Nanobody designs against PqqD

The starting design was a 125-residue nanobody (VHH), modelled with its CDR3 lying along a strand and loop of the target, bacterial coenzyme PQQ synthesis protein D (PqqD).

Target sequence: MPTSNQEVLSIVFRILEGLEYEVSPEGIVTILEKQEHKVQKFFRRLRFNIPKYKRISLDEYGSYIFLQIDGMKTVKDIGEKLEAKYGDKAQPLYERLLLFLNHIEVNCHYIEKINF

Starting design: QVQLVESGGGLVQAGGSLRLSCAASGRTFSIYEMGWFRQAPGKEREFVAAISWSSGRTYYADSVKGRFTISRDNAKNTVYLQMNSLKPEDTAVYYCAANDGFFGIVQDERFYDYWGQGTQVTVSS

Here is the predicted structure of the unmutated complex.
Amino acid sequence: MPTSNQEVLSIVFRILEGLEYEVSPEGIVTILEKQEHKVQKFFRRLRFNIPKYKRISLDEYGSYIFLQIDGMKTVKDIGEKLEAKYGDKAQPLYERLLLFLNHIEVNCHYIEKINF
Amino acid sequence: QVQLVESGGGLVQAGGSLRLSCAASGRTFSIYEMGWFRQAPGKEREFVAAISWSSGRTYYADSVKGRFTISRDNAKNTVYLQMNSLKPEDTAVYYCAANDGFFGIVQDERFYDYWGQGTQVTVSS
């Protein structure tokens, strides 16, 4: 079945269970990615000072979008909140929103679609 | 349609300072974020610092926080990286990068659309 723009706007995402992140007082999200590379684990066993987490900061707009992902809001709902908060600065709104959501789902594995 | 040109690299003793510049030209009104990445020989390119064009908010890699300061001059479409207390491990080619979109991951190079040619920074012990 072809996916229409209407179907994409109805998608609901959730943040993957176990994803660790911090939110600054200014609302900036930092993702804490575990560094599970075999070499890094080896050096930790030898008590070398290798950080357990890599810190990945989202920008202002990415942080706001991420914080709207609650397993209940659709893409359309999130877009309406972006437009209300940022107005013209968010344009072109849905193109940018969908690119970001697809990236953090497919490439980063921070979120997933909810299938109903 | 944005061109980025880095300058200010060079050879410096450990503990010293350098100031990198990145001048943007072309369709600069569309730039949203600018930043610096670096690549040491045999390593993957890594994030250093970034600044939001609209808000001025700054972001730093943990390895440079407290030593490096990113700033901007909107009138000149230029971003600066002030590097203090330099260490031999800061030796790398430093690349300026920019995006004309927002909704990104500051530290992910895939969200940067434009890249400079790089400038070499070498820190001797």

Residues are numbered sequentially along each chain, not by an antibody scheme, and belong to the binder unless assigned to the target. In CDR3, Gly104 and Val106 formed backbone hydrogen bonds with the target's Asp59 and Ser57. Phe102 and Phe103 rested against the target's helices around Tyr61 and Arg96, while Asp108, Arg110 and Phe111 met its His103. CDR1 lay by the target's Asp59 to Tyr61, and CDR2 by its Glu26, Ile28 and Glu60.

All structures and binding changes here were computed, and none was measured at the bench. Each design was made from, and compared with, the best one so far, called the baseline.

Design 1. Versus the baseline, Val106Ala was predicted to bind worse. Val106 had paired its backbone with the target's Ser57 and laid its side chain against Ser57 and Asp59. The variant could not be placed reliably. Alanine can make the same backbone bond, so the loss may reflect its smaller surface and weaker preference for an extended strand.

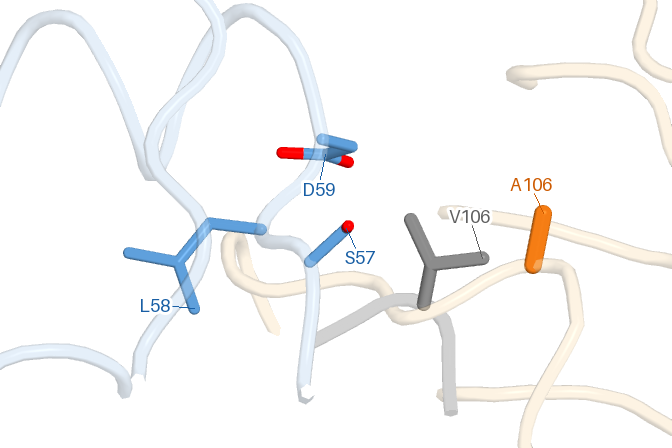
Val106Ala by the target's Ser57, Leu58 and Asp59, with the old side chain gray, the new one orange and target residues blue. Each close-up shows one of several predicted models, with close polar atoms joined by dashes; the text goes by what most predictions agree on, which may be fewer bonds.

Design 2. Ser55Thr with Asp108Glu gave stronger predicted binding than the baseline. In CDR2, Thr55 gave up serine's hydrogen bond to the target's Glu60 and only grazed it. In CDR3, Glu108 kept the hydrogen bond to the target's His103 and also lay against it, while Asp100 lost a backbone bond to the target's Arg96. Glutamate's extra reach may have helped, though neither mutation was tested alone. Both entered the baseline.

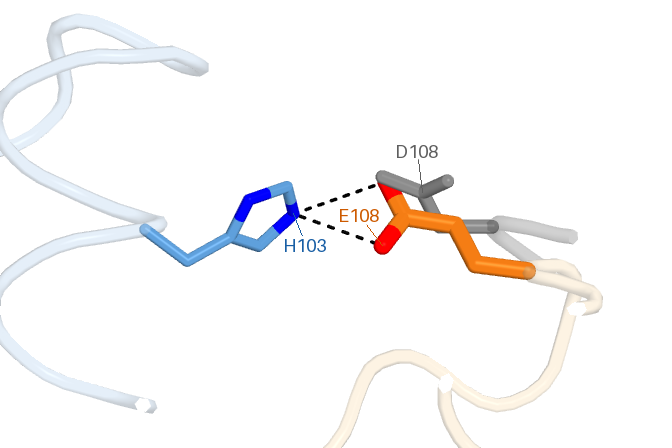
Asp108Glu beside the target's His103.

Design 3. In terms of predicted binding, Glu108Gln with Phe111Asp was a large step backward. Both original residues had touched the target's His103, and no dependable binding mode emerged without them. The pair removed one negative charge and put another in place of an aromatic ring, and either change could have been responsible.

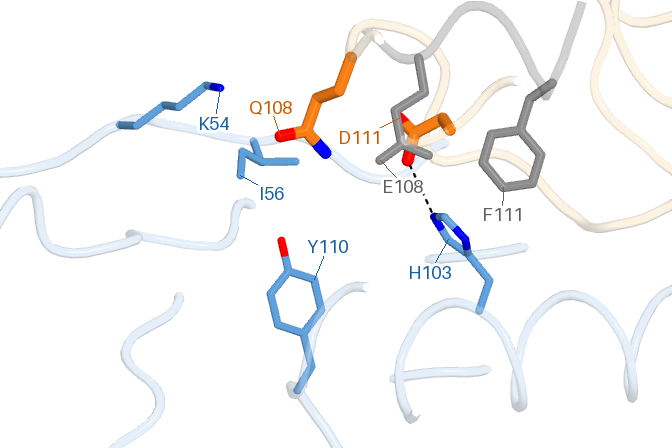
Glu108Gln and Phe111Asp near the target's Lys54, Ile56, His103 and Tyr110.

Design 4. The expected effect of Arg57Ile was that binding became neither stronger nor weaker. Arg57 in CDR2 had rested against the target's Glu26 and Ile28, and isoleucine kept only the Ile28 contact. A positive charge seemed dispensable here despite the nearby acid. The baseline retained arginine.

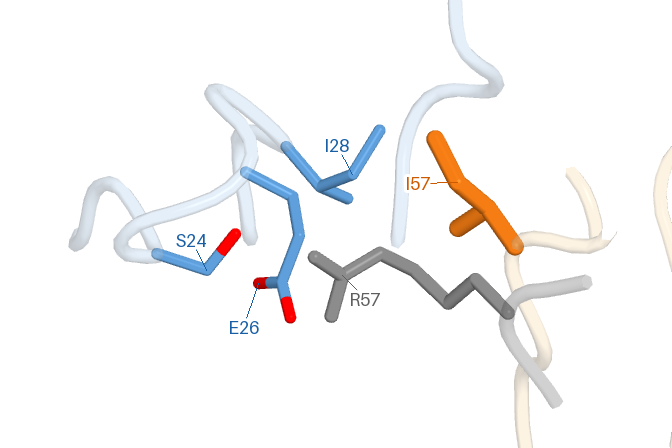
Arg57Ile by the target's Ser24, Glu26 and Ile28.

Design 5. Relative to the baseline, Tyr32Arg with Phe111Ala left the modelled association about the same. Tyr32 in CDR1 had contacted the target's Asp59 and Tyr61 and hydrogen-bonded to its Glu60 backbone, whereas arginine only brushed its Tyr61 and Lys89. Ala111 lost contact with the target's His103, and Arg57 with its Glu26. Neither aromatic ring appeared essential, but the mutations were not kept.

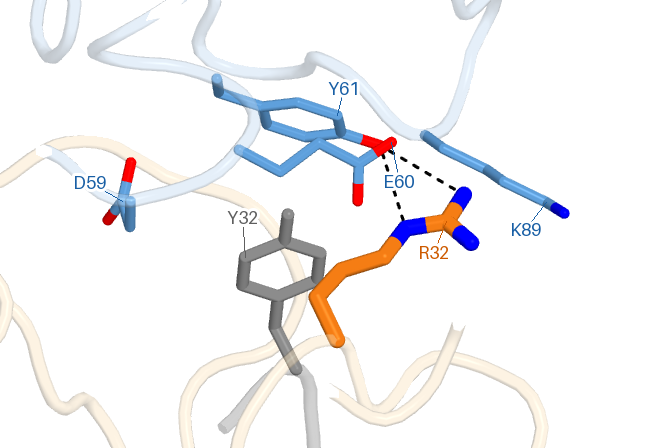
Tyr32Arg near the target's Asp59, Glu60, Tyr61 and Lys89.

Design 6. When introduced into this binder, Ile105Thr severely impaired predicted binding. Ile105 had nestled against the target's Ile56 and Leu58, and the variant had no trustworthy placement. Threonine is branched like isoleucine but smaller and polar, which suggests that this hydrophobic patch needed a nonpolar partner of the right size.

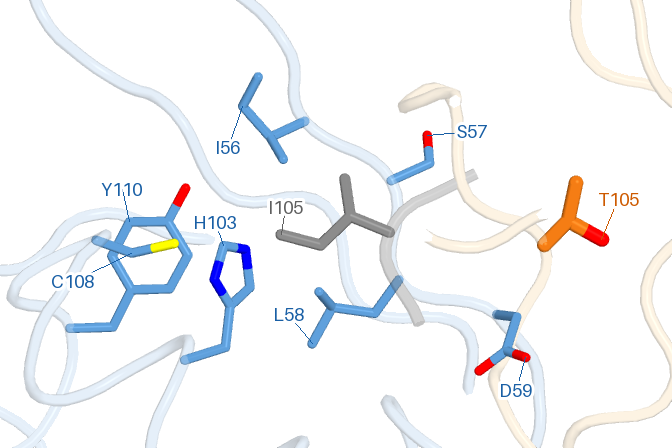
Ile105Thr, laid onto the earlier design's pose, near the target's Ile56, Leu58 and His103.

Design 7. Versus the baseline, Phe102Trp with Glu108Ser was predicted to bind worse. Phe102 had touched the target's Tyr61, Lys89, Ala90 and Arg96. Tryptophan stayed against Tyr61 and Arg96, reached the target's Ile65 and Leu82, and hydrogen-bonded to its Ala90 backbone. Thr55 gained a bond to the target's Glu60, but Ser108 fell away from its His103. That loss, the larger ring, or both may have outweighed the new contacts.

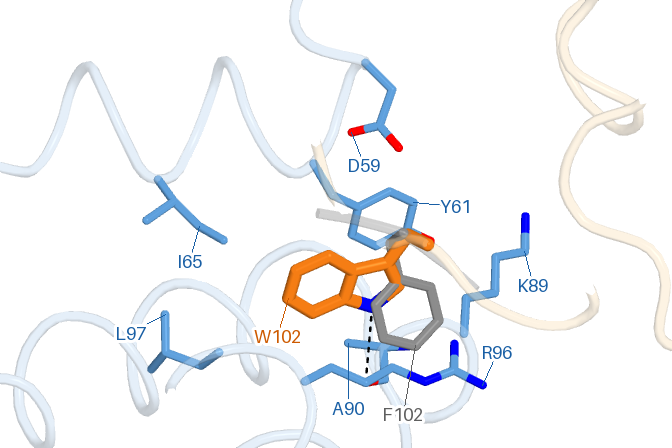
Phe102Trp among the target's Tyr61, Ile65, Lys89, Ala90 and Arg96.

Design 8. The Asp100Tyr variant was expected to bind far more weakly than the baseline. Asp100 had only skimmed the target's Arg96, yet the variant could not be positioned with confidence. So faint a contact does not explain the drop. A large ring may have crowded the interface or altered the shape of CDR3.

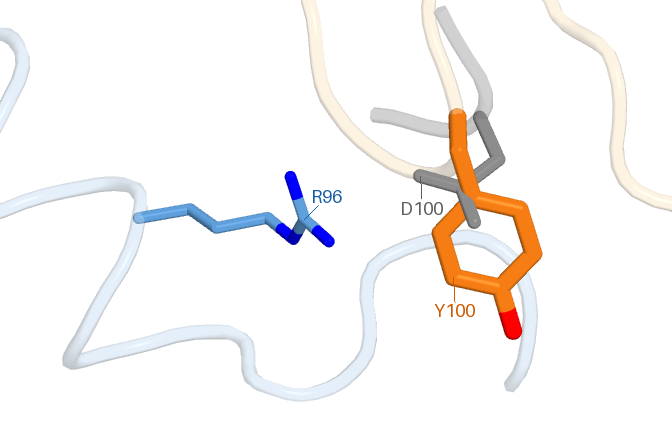
Asp100Tyr, laid onto the earlier design's pose, by the target's Arg96.

Design 9. In terms of predicted binding, Gly104Tyr with Ile105Tyr was a major setback. Gly104 had held the target's Asp59 through its backbone, and Ile105 had covered its Ile56 and Leu58. The variant yielded no convincing complex. Adjacent aromatic rings were probably too bulky for a stretch lying so close to the target, though their effects could not be separated.

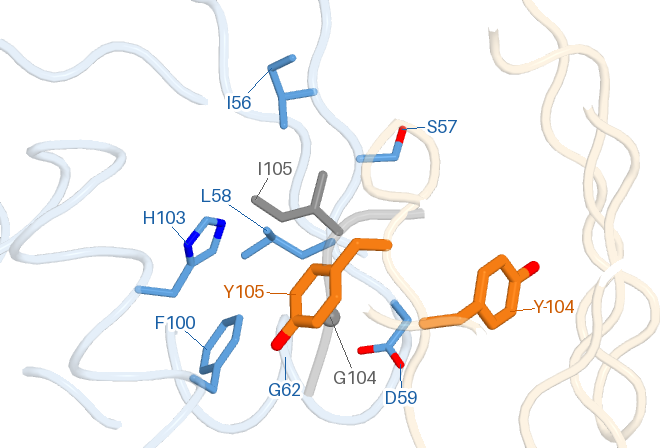
Gly104Tyr and Ile105Tyr, laid onto the earlier design's pose, near the target's Ile56, Leu58, Asp59 and Phe100.

Design 10. The predicted effect of Ser54Gly with Gly104Ser was much weaker binding. Ser54 in CDR2 had made no stable contact, while Gly104 had bonded to the target's Asp59. The variant's position was again uncertain. Even a small side chain at 104 may have disturbed the backbone's fit, although added flexibility in CDR2 could not be excluded.

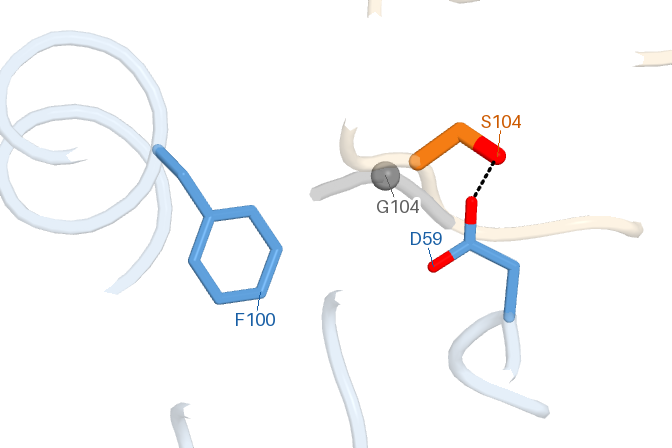
Gly104Ser beside the target's Asp59 and Phe100.

Design 11. Relative to the baseline, Phe102Ser greatly strengthened the modelled association. Serine surrendered the ring's contacts with the target's Tyr61, Lys89, Ala90 and Arg96 and merely grazed its Asp59. Gly101 gained a backbone hydrogen bond to the target's Arg96, while Gln107 lost one to its Arg55 backbone. The contacts alone hardly explain so large a gain, but removing the ring may have let CDR3 settle better against the helices. Ser102 joined the baseline.

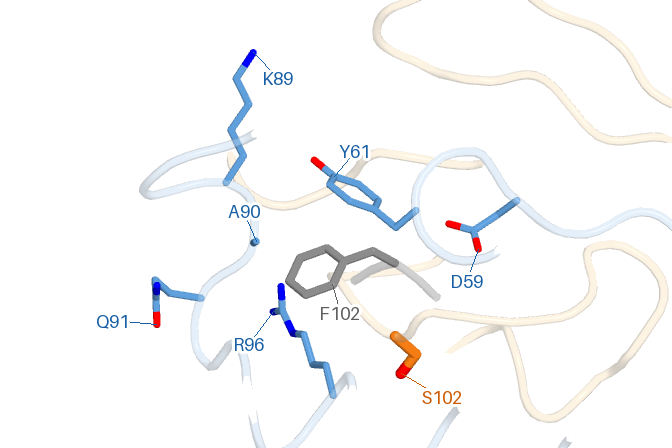
Phe102Ser near the target's Asp59, Tyr61, Lys89, Ala90 and Arg96.

Design 12. When introduced together, Glu33Met and Arg57Ile improved predicted binding. Met33 in CDR1, like the glutamate before it, only brushed the target's Asp59. Arg57 had by now formed a salt bridge with the target's Glu26; isoleucine lost this but lay against both Glu26 and Ile28. Ile105 lost contact with the target's Leu58. Removing a negative charge near the target's Asp59 and Glu60 was a plausible benefit, especially as Arg57Ile had been neutral on an earlier baseline, but Glu33Met was never tested alone. Both were carried forward.

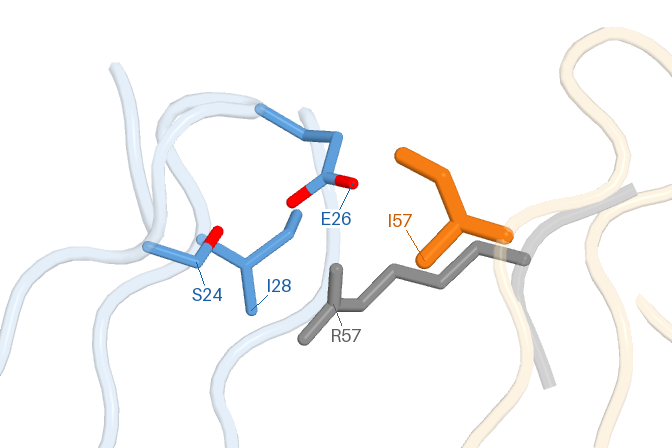
Arg57Ile near the target's Ser24, Glu26 and Ile28.

Design 13. Versus the baseline, Ser52Ile with Phe103Thr was predicted to bind far worse. Position 52 in CDR2 just grazed the target's Glu60 with either side chain. Phe103 had filled a largely hydrophobic pocket formed by the target's Tyr61, Ile65, Arg96, Leu97 and Phe100, whereas threonine only hydrogen-bonded to its Asp59. The binder's Tyr59 gained a bond to the target's Leu58 backbone. The emptied pocket was the likelier cause, though it was not isolated.

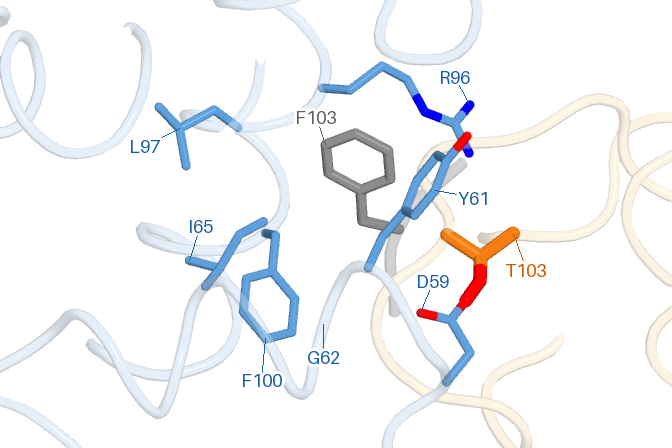
Phe103Thr among the target's Asp59, Tyr61, Ile65, Arg96, Leu97 and Phe100.

Design 14. The variant with Gly104Met and Glu108Ser was expected to bind much more weakly than the baseline. Met104 preserved the backbone bonds to the target's Asp59 and added side-chain contact with it. Ser102 gained contacts with the target's Tyr61 and Arg96, and Phe103 a backbone bond to its Asp59. However, Ser108 lost hold of the target's His103, and Phe111 left its Asp59. That lost hold, strain from replacing glycine, or both could account for the result.

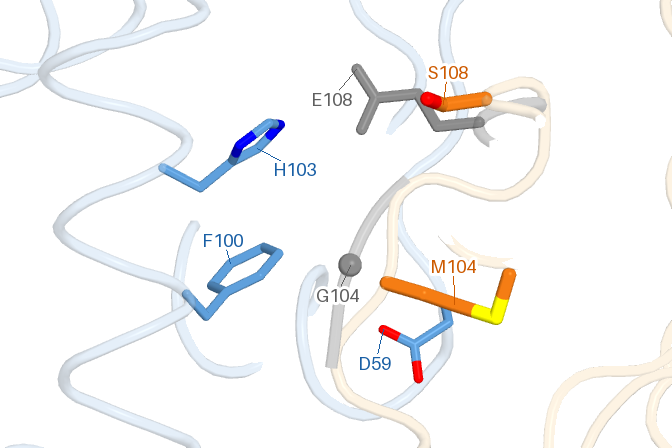
Gly104Met and Glu108Ser by the target's Asp59, Phe100 and His103.

Design 15. In terms of predicted binding, Ile57Glu with Glu108Lys fell far below the baseline. Glu57 still touched the target's Ile28 but brought a negative charge close to its Glu26. Lys108 made no lasting contact where glutamate had bonded to the target's His103, and Gln107 lost contact with its Ile56. Charge repulsion and the missing hydrogen bond may both have contributed.

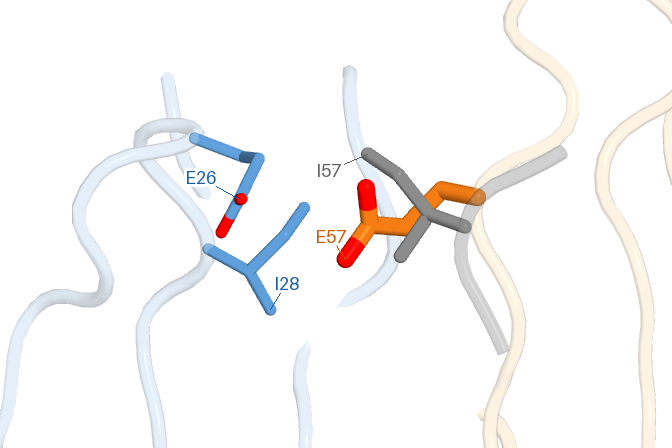
Ile57Glu beside the target's Glu26 and Ile28.

Design 16. The expected effect of Tyr32Val with Phe103Trp was little change in binding. Val32 lost tyrosine's contacts with the target's Asp59, Glu60 and Tyr61. Trp103 kept phenylalanine's pocket contacts and extended to the target's Leu82 and Ala90, while Val106 regained side-chain contact with its Ser57. The pocket appeared to accept a larger ring, though a gain there could have masked a loss in CDR1. Neither mutation was kept.

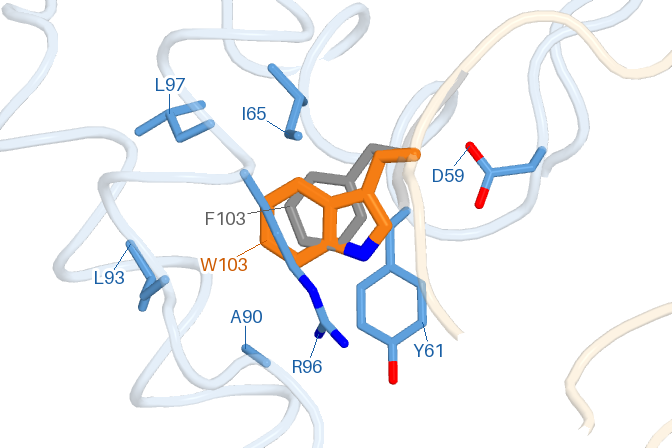
Phe103Trp among the target's Tyr61, Ile65, Ala90, Leu93, Arg96 and Leu97.

Design 17. Relative to the baseline, Asp100Ser did not appreciably alter the modelled association. Serine, like aspartate, made only glancing contact with the target's Arg96. Together with design 8, this suggested that a compact side chain mattered more here than a negative charge. Aspartate was retained.

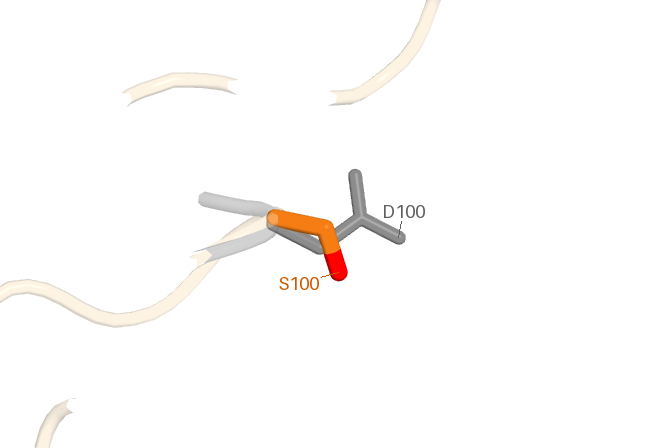
Asp100Ser, with no target residue close enough to be drawn.

Design 18. When introduced into this binder, Ile57Leu had essentially no effect on predicted binding. Leucine kept the contacts with the target's Glu26 and Ile28 and also reached its Glu60, and Val106 again touched its Ser57. The exact shape of the aliphatic side chain seemed to matter little, and isoleucine stayed.

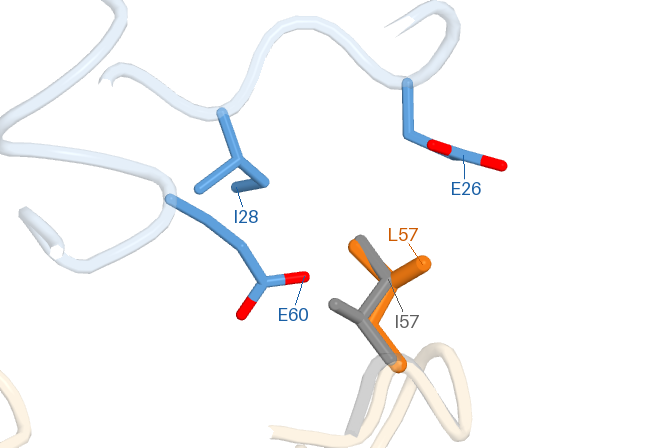
Ile57Leu by the target's Glu26, Ile28 and Glu60.

The best overall was design 12, carrying Glu33Met, Ser55Thr, Arg57Ile, Phe102Ser and Asp108Glu. It was predicted to bind far better than the starting design, with a confidently modelled interface.

Final design: QVQLVESGGGLVQAGGSLRLSCAASGRTFSIYMMGWFRQAPGKEREFVAAISWSTGITYYADSVKGRFTISRDNAKNTVYLQMNSLKPEDTAVYYCAANDGSFGIVQEERFYDYWGQGTQVTVSS

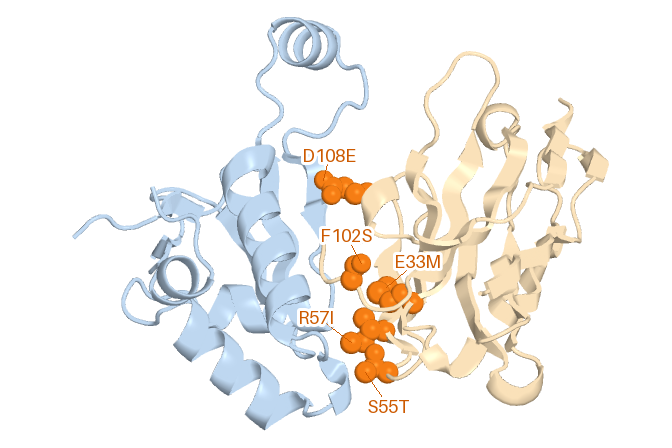
The whole final complex, with the target pale blue, the binder pale orange and side chains that differ from the start as orange spheres.

For this target, the predictions favored an interface carried by CDR3 positions 103 to 108. The core was an aromatic ring at 103 in the pocket around the target's Tyr61, Ile65, Leu97 and Phe100, glycine at 104 bonding to its Asp59, isoleucine at 105 against its Ile56, and valine at 106 pairing with its Ser57. Glutamate at 108 was favored beside the target's His103. The evidence for 103, 104 and 108 came from paired mutations, and so was less direct.

Around that core, the predictions favored serine over an aromatic ring at 102, a compact residue at 100, and possibly an uncharged one at 33. Position 57 accepted arginine, isoleucine or leucine, and the rings at 32 and 111 appeared replaceable. The predictions argued against bulk at 100 and 102, any side chain at 104, smaller residues at 103, 105 or 106, tyrosine at 105, loss of the acid at 108, and negative charge facing the target's Glu26.